The target is a transposase from Bacillota, or possibly one domain of it: MKWDQIRNQYPERWVLVEALSAYSMNHKRNIEEMSVIAGYTNPKEAWSSYKNLHLLEPTRELYVFYTGNDYIEVIEQPFTGIRGLQ

The starting antibody Fv, with its heavy chain (HC) and light chain (LC) each numbered sequentially: VH: QVQLVQSGAEVKETGESLNISCKVSGNSSTAGWTSWVRQMPGNGLEWMGRIDPRNSGTNYRPSFQGHVTISADKSTSTAYLQWRSLKASDTAMYYCAREEPTEPDESGSDDLLDIWGQGTMVTVSS VL: EIVMTQSPLTLPVTPGAPASISCRSSQSVYVNNTFTLLDWYLQKPGQSPQLLIYLASFRESGVPDRFSGSGSGTDFTLKISRVEAEDVGVYYCMQSLVGWDFGQGTRLEIK

Predicted structure:
């Protein structure tokens, strides 16, 4: 799904997504297509679900976005990890 | 509404053992980790460790490992902080804290401390 | 262990004036461009700590909108737009990425 489709289907939600089609340019990750794993009204639940799934499957390219935003932007930076991720 | 109710204040001597408790009350989930936080007189907050009541798994801050024991009784929804031999430097306020889950049976992130007990003052005299 | 450094340690404020408290972490608490695992707690005199702000910028339920959190990476700020007498206490930042490390606290006082 593209971002506009996700916003229409999950209005006013924090969405946990997996990137299906993305590329990096100028220190930005441009995400063209995503699969929606779940939507949440509470950002605490979104964080909990992201953390648990990332710990289980660290190679998946996961994000949480708020569908109230017209667009998404991902700035690439080093990730130092959660202590349990060694 | 979930509440954490701690055992009463303690006045002890060095070398004595102590076990203080933190009971989850209310009609919410009993899943999730319970943390213990120390506050020495006139000082800030210090996270000591936590326990998962479902499997009794624990994490300790290294400075507390071997000095205290954190345990839980799932049947009574109670967590415990125990010393085998108290030191004068153990004089402090002790809080239990945990994350309130948004759903009764859901495990949260275990990162937030949004429910706190009233505290247990422990005074250790030499 | 992540060292959390707060500034100032004591903050005297005139009632109705704004207040700003700084917190700096020894390493990034930012996860994957999505979450900043920095929380703010208030301990009022004679009370248990209470959560004010989670994930750097979200207010806990029941927290007045005069409280706001911001920042990224290693530098974070708690702001109070108009300080009231009930805001007196010690403010702690805490990282929740791995382990739990509190800042040393900022004591807010009415002068």
């Amino acid at each position: 799904m593209k971002w506009d489709q996700i916003r229409n289907q999950y209005p006013e939600r924090w969405v946990l997504v997996e990137a299906l089609s993305a590329y990096s340019m100028n220190h930005k990750r441009n995400i063209e297509e995503m699969s929606v794993i779940a939507g949440y009204t509470n950002p605490k639940e979104a964080w909990s679900s992201y953390k648990n799934l990332h710990l289980l499957e660290p190679t998946r390219e996961l994000y949480v976005f708020y569908t109230g935003n017209d667009y998404i932007e991902v700035i690439e930076q080093p990730f130092t990890g959660i202590r349990g991720l060694q | 509404q979930v509440q954490l109710v701690q055992s009463g204040a303690e006045v002890k001597e060095t070398g004595e053992s102590l076990n203080i408790s933190c009971k989850v009350s209310g009609n919410s989930s009993t899943a999730g980790w319970t943390s213990w936080v120390r506050q020495m007189p006139g000082n800030g907050l210090e996270w000591m460790g936590r326990i998962d009541p479902r499997n009794s798994g624990t994490n300790y801050r290294p400075s507390f490992q071997g000095h205290v024991t954190i345990s839980a009784d799932k049947s009574t929804s109670t967590a415990y902080l125990q010393w085998r031999s108290l030191k004068a430097s153990d004089t402090a306020m002790y809080y239990c804290a945990r994350e309130e889950p948004t759903e009764p049976d859901e495990s949260g992130s275990d990162d937030l401390l949004d429910i706190w007990g009233q505290g247990t003052m422990v005074t250790v005299s030499s | 262990e992540i060292v959390m450094t707060q500034s100032p340690l004591t903050l005297p404020v005139t009632p109705g004036a704004p207040a700003s408290i700084s917190c700096r972490s020894s390493q990034s608490v930012y996860v994957n461009n999505t979450f900043t695992l920095l929380d703010w707690y208030l301990q009022k005199p004679g009370q248990s700590p209470q959560l004010l702000i989670y994930l750097a910028s979200f207010r806990e339920s029941g927290v007045p909108d005069r409280f706001s959190g911001s920042g990224s990476g290693t530098d974070f700020t708690l702001k109070i737009s108009r300080v009231e007498a009930e805001d007196v206490g010690v403010y702690y930042c805490m990282q929740s990425l791995v382990g739990w490390d509190f800042g040393q606290g900022t004591r807010l006082e009415i002068k």

All structures and binding outcomes here are computed predictions, not laboratory measurements.

The first variant placed lysine at HC Thr102, leucine at LC Phe35 and valine at LC Tyr54. HC Thr102 had rested on the target's Glu45, LC Phe35 on its Ala46, Trp47, Tyr50 and Val64, and LC Tyr54 on its Pro43 and Lys44. Predicted affinity fell, and no reliable pose emerged. Removing two aromatic rings may have left the target's nonpolar surface poorly covered.

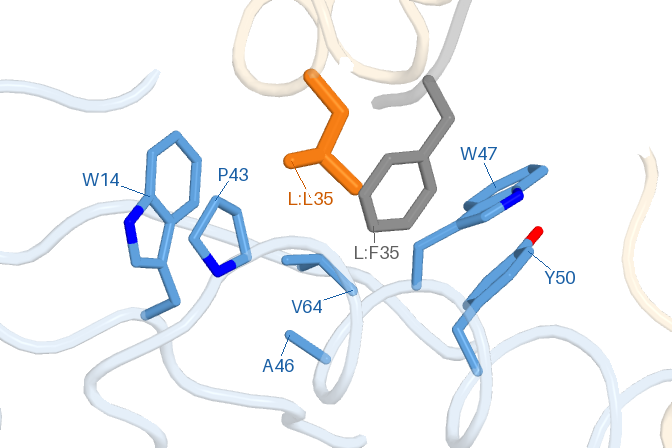
Leucine (orange) in place of LC Phe35 (gray), with target residues in blue, including Trp47, Tyr50 and Val64. Throughout, dashed lines are the polar contacts of just the one model drawn; only those that persist from model to model count as bonds in the text.

Next came valine in place of LC Thr34, which touched the target's Val64, methionine in place of LC Phe35, and histidine in place of LC Gly99, which grazed the target's Arg83. The modelled interface deteriorated and the binding position became uncertain. Flexible methionine may be a poor stand-in for a flat ring, though any of the substitutions could have been responsible.

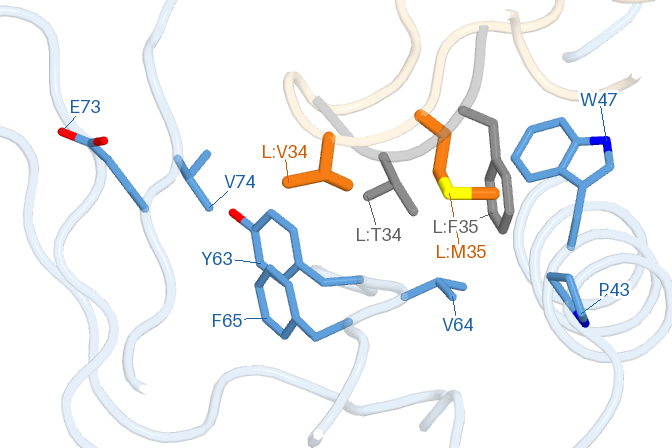
Methionine in place of LC Phe35 and valine in place of LC Thr34, near the target's Trp47, Val64 and Phe65.

HC Glu103 lay near the like charge of the target's Glu45, and LC Leu37 leaned on the target's Trp47. A variant put tyrosine at both positions and glutamate in place of LC Gly99. Predicted affinity dropped, with no dependable pose. Any relief of charge repulsion was perhaps outweighed by crowding beside Trp47.

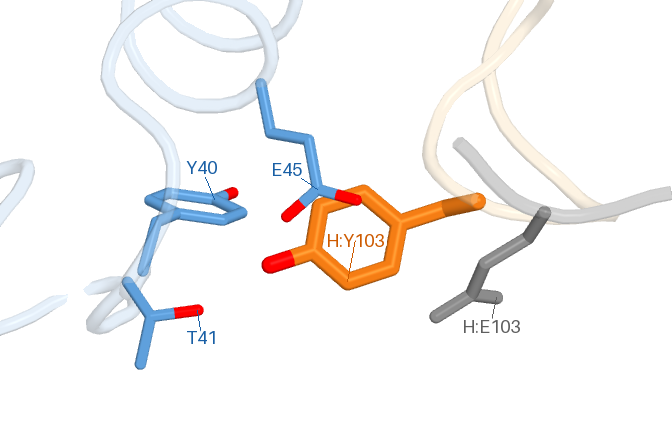
Tyrosine in place of HC Glu103, overlaid on the earlier pose near the target's Tyr40, Thr41 and Glu45.

Glutamate at LC Gly99 was then combined with tryptophan in place of LC Asn32 and tyrosine in place of LC Phe58. The asparagine had lain against the target's Tyr50, hydrogen bonding to it and to the Leu62 backbone, while the phenylalanine had touched the target's Trp14 and Pro43. The modelled interface improved, and this became the working design.

In a shifted pose, LC Trp32 spread across the target's Trp47, Tyr50, Tyr63, Val64, Phe65 and Val74. Its neighbours adjusted: LC Asn33 traded the target's Val74 and Ile75 for a backbone hydrogen bond to Asn69, and LC Phe35 reached the target's Trp14. LC Tyr58 kept only Pro43, and LC Glu99 found no lasting partner. The broad indole on an aromatic, nonpolar patch was therefore the likeliest source of the gain, although it was not tested alone.

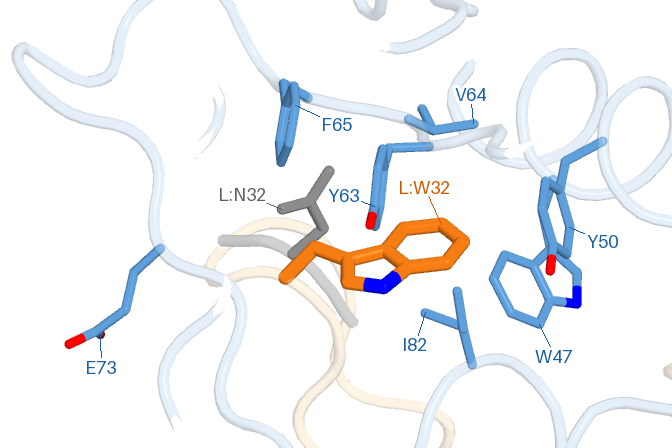
Tryptophan in place of LC Asn32, with the old binder overlaid on the new pose, among the target's Trp47, Tyr50, Tyr63 and Phe65.

The following variant carried isoleucine in place of HC Asp111, glutamate in place of LC Thr34 and valine in place of LC Phe35. The aspartate had formed a salt bridge with the target's Lys51 and a hydrogen bond to its Trp47. The threonine had bonded to the target's Val64 backbone and touched Phe65, while the phenylalanine covered Trp14, Pro43, Trp47 and Val64. Predicted affinity fell sharply, and the pose could not be established. Losing a charge pair, putting a charge by nonpolar residues and removing a ring could each have contributed.

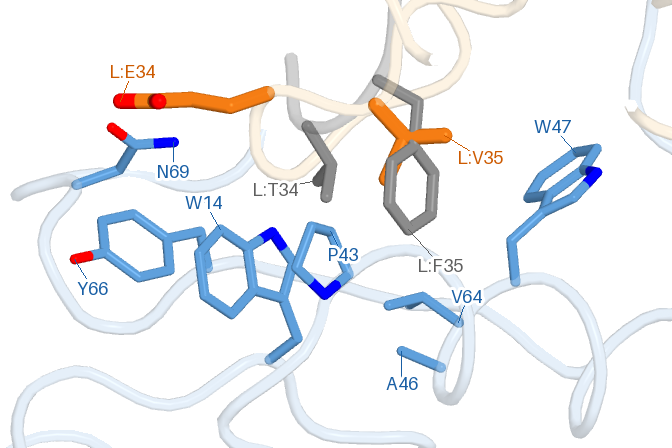
Valine in place of LC Phe35 and glutamate in place of LC Thr34, overlaid on the earlier pose near the target's Trp14, Trp47 and Val64.

Another variant had tryptophan in place of LC Phe35, phenylalanine in place of LC Leu37 and arginine in place of LC Tyr54. The first two positions shared the target's Trp47, and the tyrosine lay along its Lys44. The modelled interface deteriorated severely, leaving no credible pose. Larger rings may not have fitted around Trp47, and arginine would have brought positive charge toward a lysine.

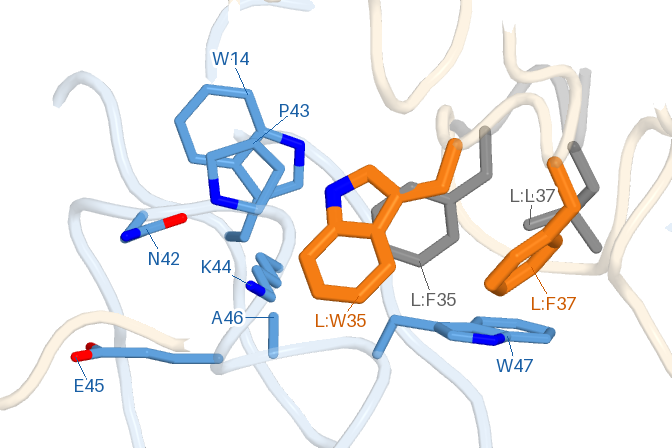
Tryptophan in place of LC Phe35 and phenylalanine in place of LC Leu37, overlaid on the earlier pose near the target's Trp14, Pro43 and Trp47.

Asparagine was then restored in place of LC Trp32, along with threonine in place of HC Ser107 and serine in place of HC Gly108. HC Ser107 had made a backbone hydrogen bond to the target's Asn52, which the glycine only brushed. Predicted affinity declined. HC Thr107 kept that bond and HC Ser108 made only faint contact, but LC Asn32 retained just Tyr50 from the tryptophan's patch. LC Thr34 and Phe35 also lost the target's Phe65 and Trp14, respectively, suggesting that the indole helped seat its whole loop.

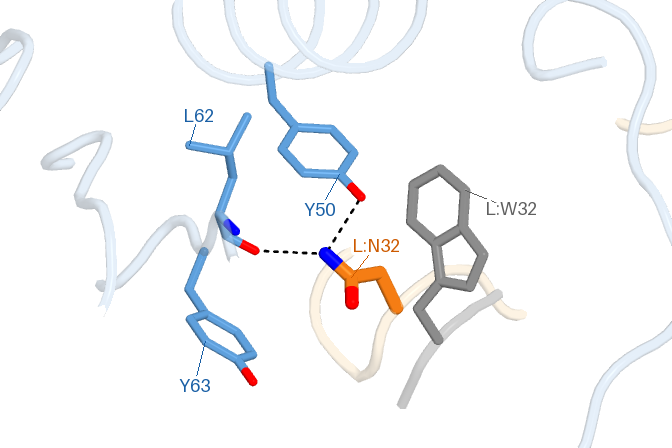
Asparagine in place of LC Trp32, with the old binder overlaid on the new pose, near the target's Tyr50, Leu62 and Tyr63.

Arginine in place of LC Phe35 and methionine in place of LC Leu37, both beside the target's Trp47, were joined by valine in place of LC Leu97, which touched the target's Thr80. A steep fall in predicted affinity followed, with no trustworthy pose. Burying a charge in the phenylalanine's nonpolar site was a plausible cause.

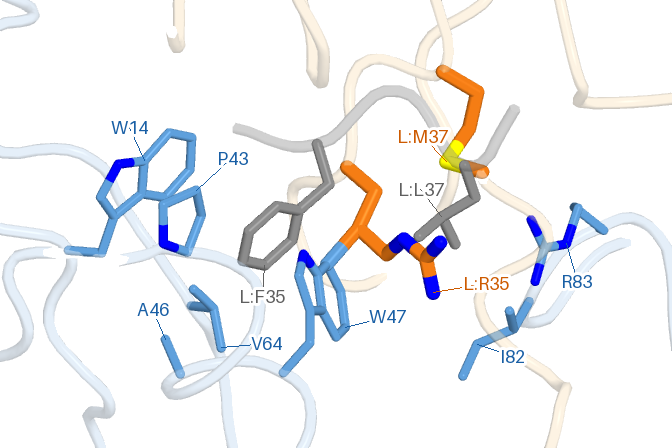
Arginine in place of LC Phe35 and methionine in place of LC Leu37, near the target's Trp14, Trp47 and Val64.

The two LC rings that shared the target's Trp47 and Val64 were changed together, with isoleucine in place of Trp32 and tryptophan in place of Phe35. The modelled interface deteriorated greatly, and the binder's position was unresolved. Both side chains remained hydrophobic, so shape and size probably mattered as well.

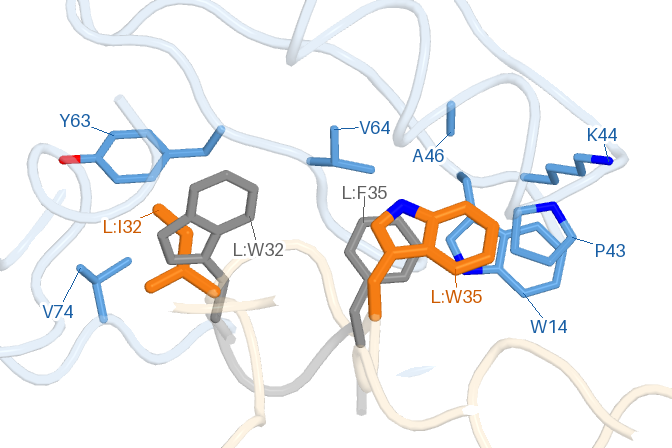
Isoleucine in place of LC Trp32 and tryptophan in place of LC Phe35, overlaid on the earlier pose near the target's Trp14, Tyr63 and Val64.

Isoleucine was next put in place of HC Thr102, which now rested on the target's Lys44, and threonine in place of LC Ser96, which had no stable contact. Predicted affinity rose, and both substitutions entered the working design. HC Ile102 touched the target's Glu45 as well as Lys44, LC Thr96 skimmed its Ile82, and LC Asn33 gained contact with its Tyr71. Isoleucine may have covered the carbon stems of the charged residues better, though its share of the gain was unknown.

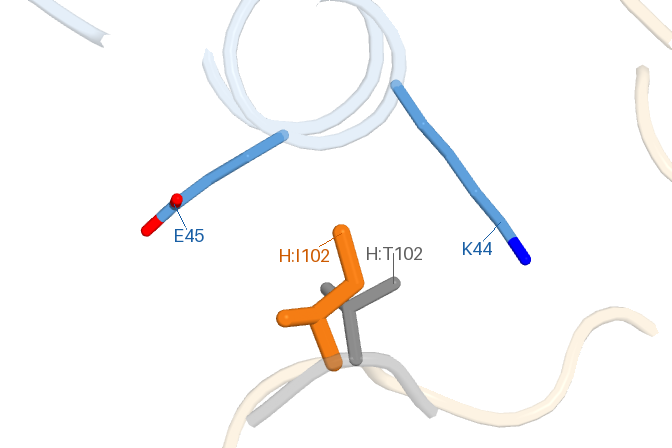
Isoleucine in place of HC Thr102, beside the target's Lys44 and Glu45.

A further variant had asparagine in place of HC Arg50, histidine in place of HC Glu106 and leucine in place of LC Trp32. The arginine had been near the like charge of the target's Lys51, the glutamate had no regular partner, and the tryptophan filled the aromatic patch. Predicted affinity fell a long way. LC Leu32 reached only the target's Trp47 and Tyr50, and its loop lost contacts with Phe65, Asn69 and Tyr71. Removing the repulsion and gaining a salt bridge from HC Asp111 to the target's Arg83 apparently could not make up for the missing indole.

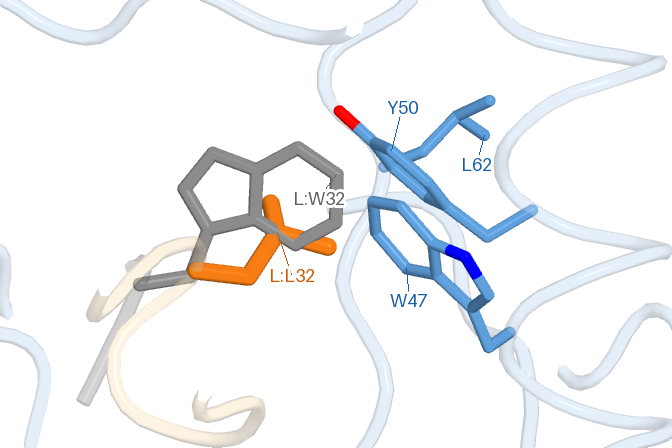
Leucine in place of LC Trp32, with the old binder overlaid on the new pose, near the target's Trp47, Tyr50 and Leu62.

Lysine was tried alone in place of HC Ser107, which had its backbone hydrogen bond to the target's Asn52. Predicted affinity stayed about level, and the working design kept serine. The lysine only grazed Asn52, suggesting that the bond contributed little.

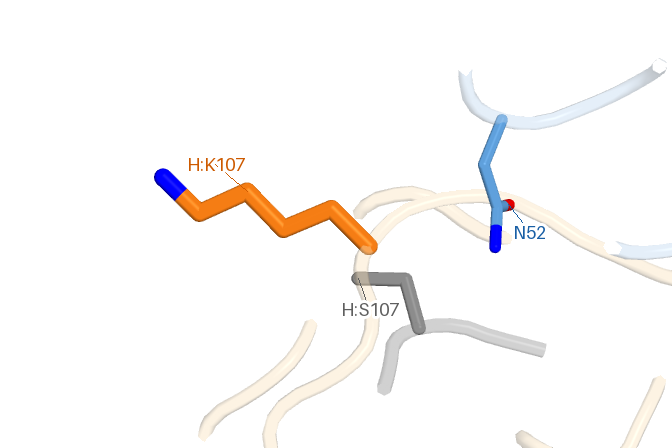
Lysine in place of HC Ser107, beside the target's Asn52.

Another single substitution put threonine in place of HC Asp110, which lay just within reach of the target's Lys51. The modelled interface improved, and the threonine was carried forward. It touched the target's Trp47 and Ser48 only lightly, so contacts did not explain the gain. Possibly a neutral residue was easier to shield from water than a poorly paired carboxylate.

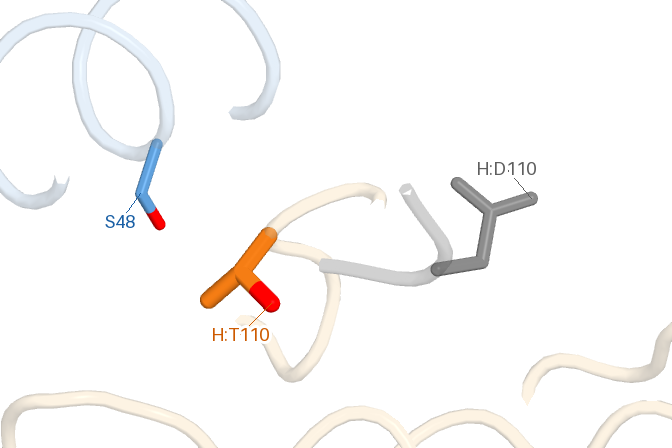
Threonine in place of HC Asp110, with the old binder overlaid on the new pose, near the target's Ser48.

Tryptophan in place of LC Tyr30, which brushed the target's Gln77, was paired with phenylalanine in place of LC Leu55, which sat on its Pro43. Predicted affinity went down. LC Trp30 held no contact, while LC Phe55 added the target's Trp47. Elsewhere some contacts formed, but HC Trp33 left the target's Leu55 and LC Asn33 left its Tyr71. The extra bulk may have disturbed the fit.

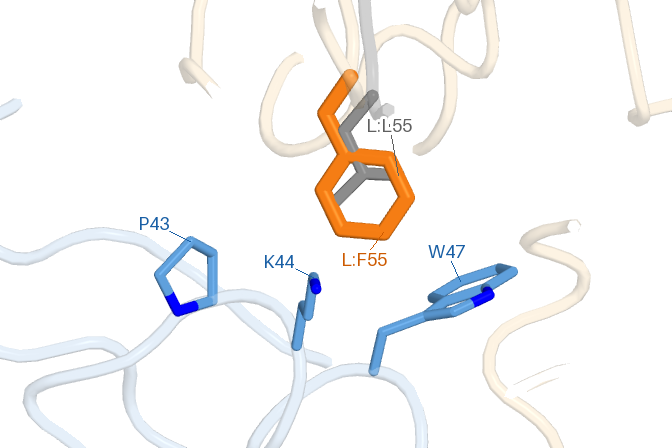
Phenylalanine in place of LC Leu55, near the target's Pro43, Lys44 and Trp47.

Valine in place of HC Leu112, which lay against the target's Lys44, came with serine in place of HC Gly108 and glutamine in place of LC Trp100, neither of which had a persistent contact. The modelled interface deteriorated. The pose moved, HC Val112 and Ile102 both lost Lys44, and HC Asp111 lost its hydrogen bond to the target's Trp47, despite some new contacts elsewhere. Valine may have been too short, though the other substitutions could have reshaped the loops.

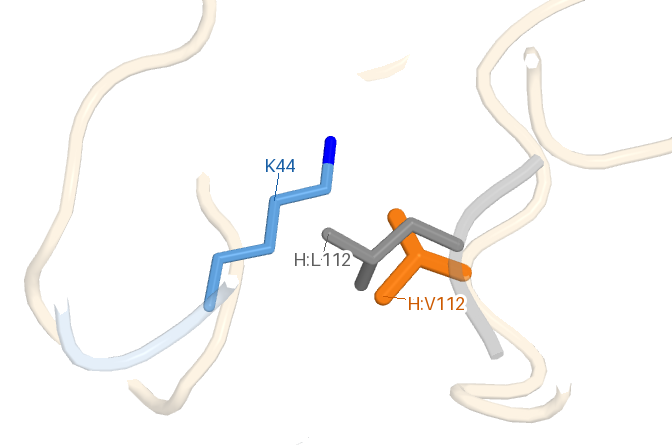
Valine in place of HC Leu112, near the target's Lys44.

The best design overall carried HC Ile102 and Thr110 with LC Trp32, Tyr58, Thr96 and Glu99. Its predicted affinity was far above that of the start, and its interface was modelled with confidence: VH: QVQLVQSGAEVKETGESLNISCKVSGNSSTAGWTSWVRQMPGNGLEWMGRIDPRNSGTNYRPSFQGHVTISADKSTSTAYLQWRSLKASDTAMYYCAREEPIEPDESGSTDLLDIWGQGTMVTVSS VL: EIVMTQSPLTLPVTPGAPASISCRSSQSVYVWNTFTLLDWYLQKPGQSPQLLIYLASYRESGVPDRFSGSGSGTDFTLKISRVEAEDVGVYYCMQTLVEWDFGQGTRLEIK

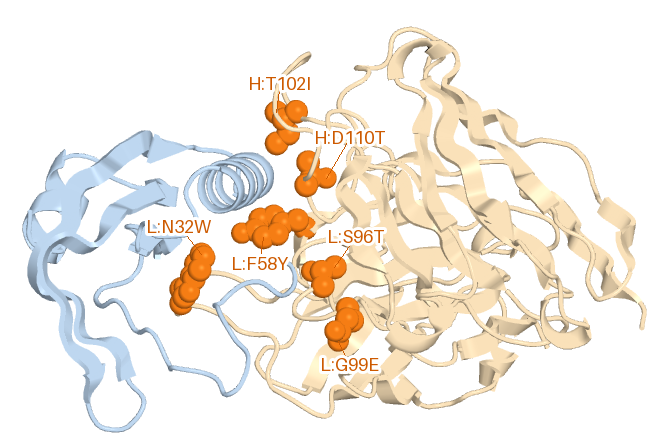
The final complex, with the target in pale blue, the binder in pale orange and the substituted side chains as orange spheres.

The predictions favored broad, well-fitted cover of the target's Trp47, Tyr50 and the strand from Tyr63 to Phe65. This came from tryptophan at LC 32 and phenylalanine at LC 35, supported by LC Leu37, with LC Asn33 and Thr34 hydrogen bonding to the target's backbone. The target's Lys44 was best served by nonpolar contact from HC Ile102, HC Leu112 and LC Tyr54, plus a salt bridge from LC Glu60. Its Lys51 paired with an aspartate at HC 111, while neutral threonine was preferred at HC 110.

The modelling argued against smaller residues at LC 32, replacing LC Phe35, and adding bulk at LC 37 or 55 beside the target's Trp47. Those changes always came with others, so they are cautions from combined substitutions rather than isolated effects.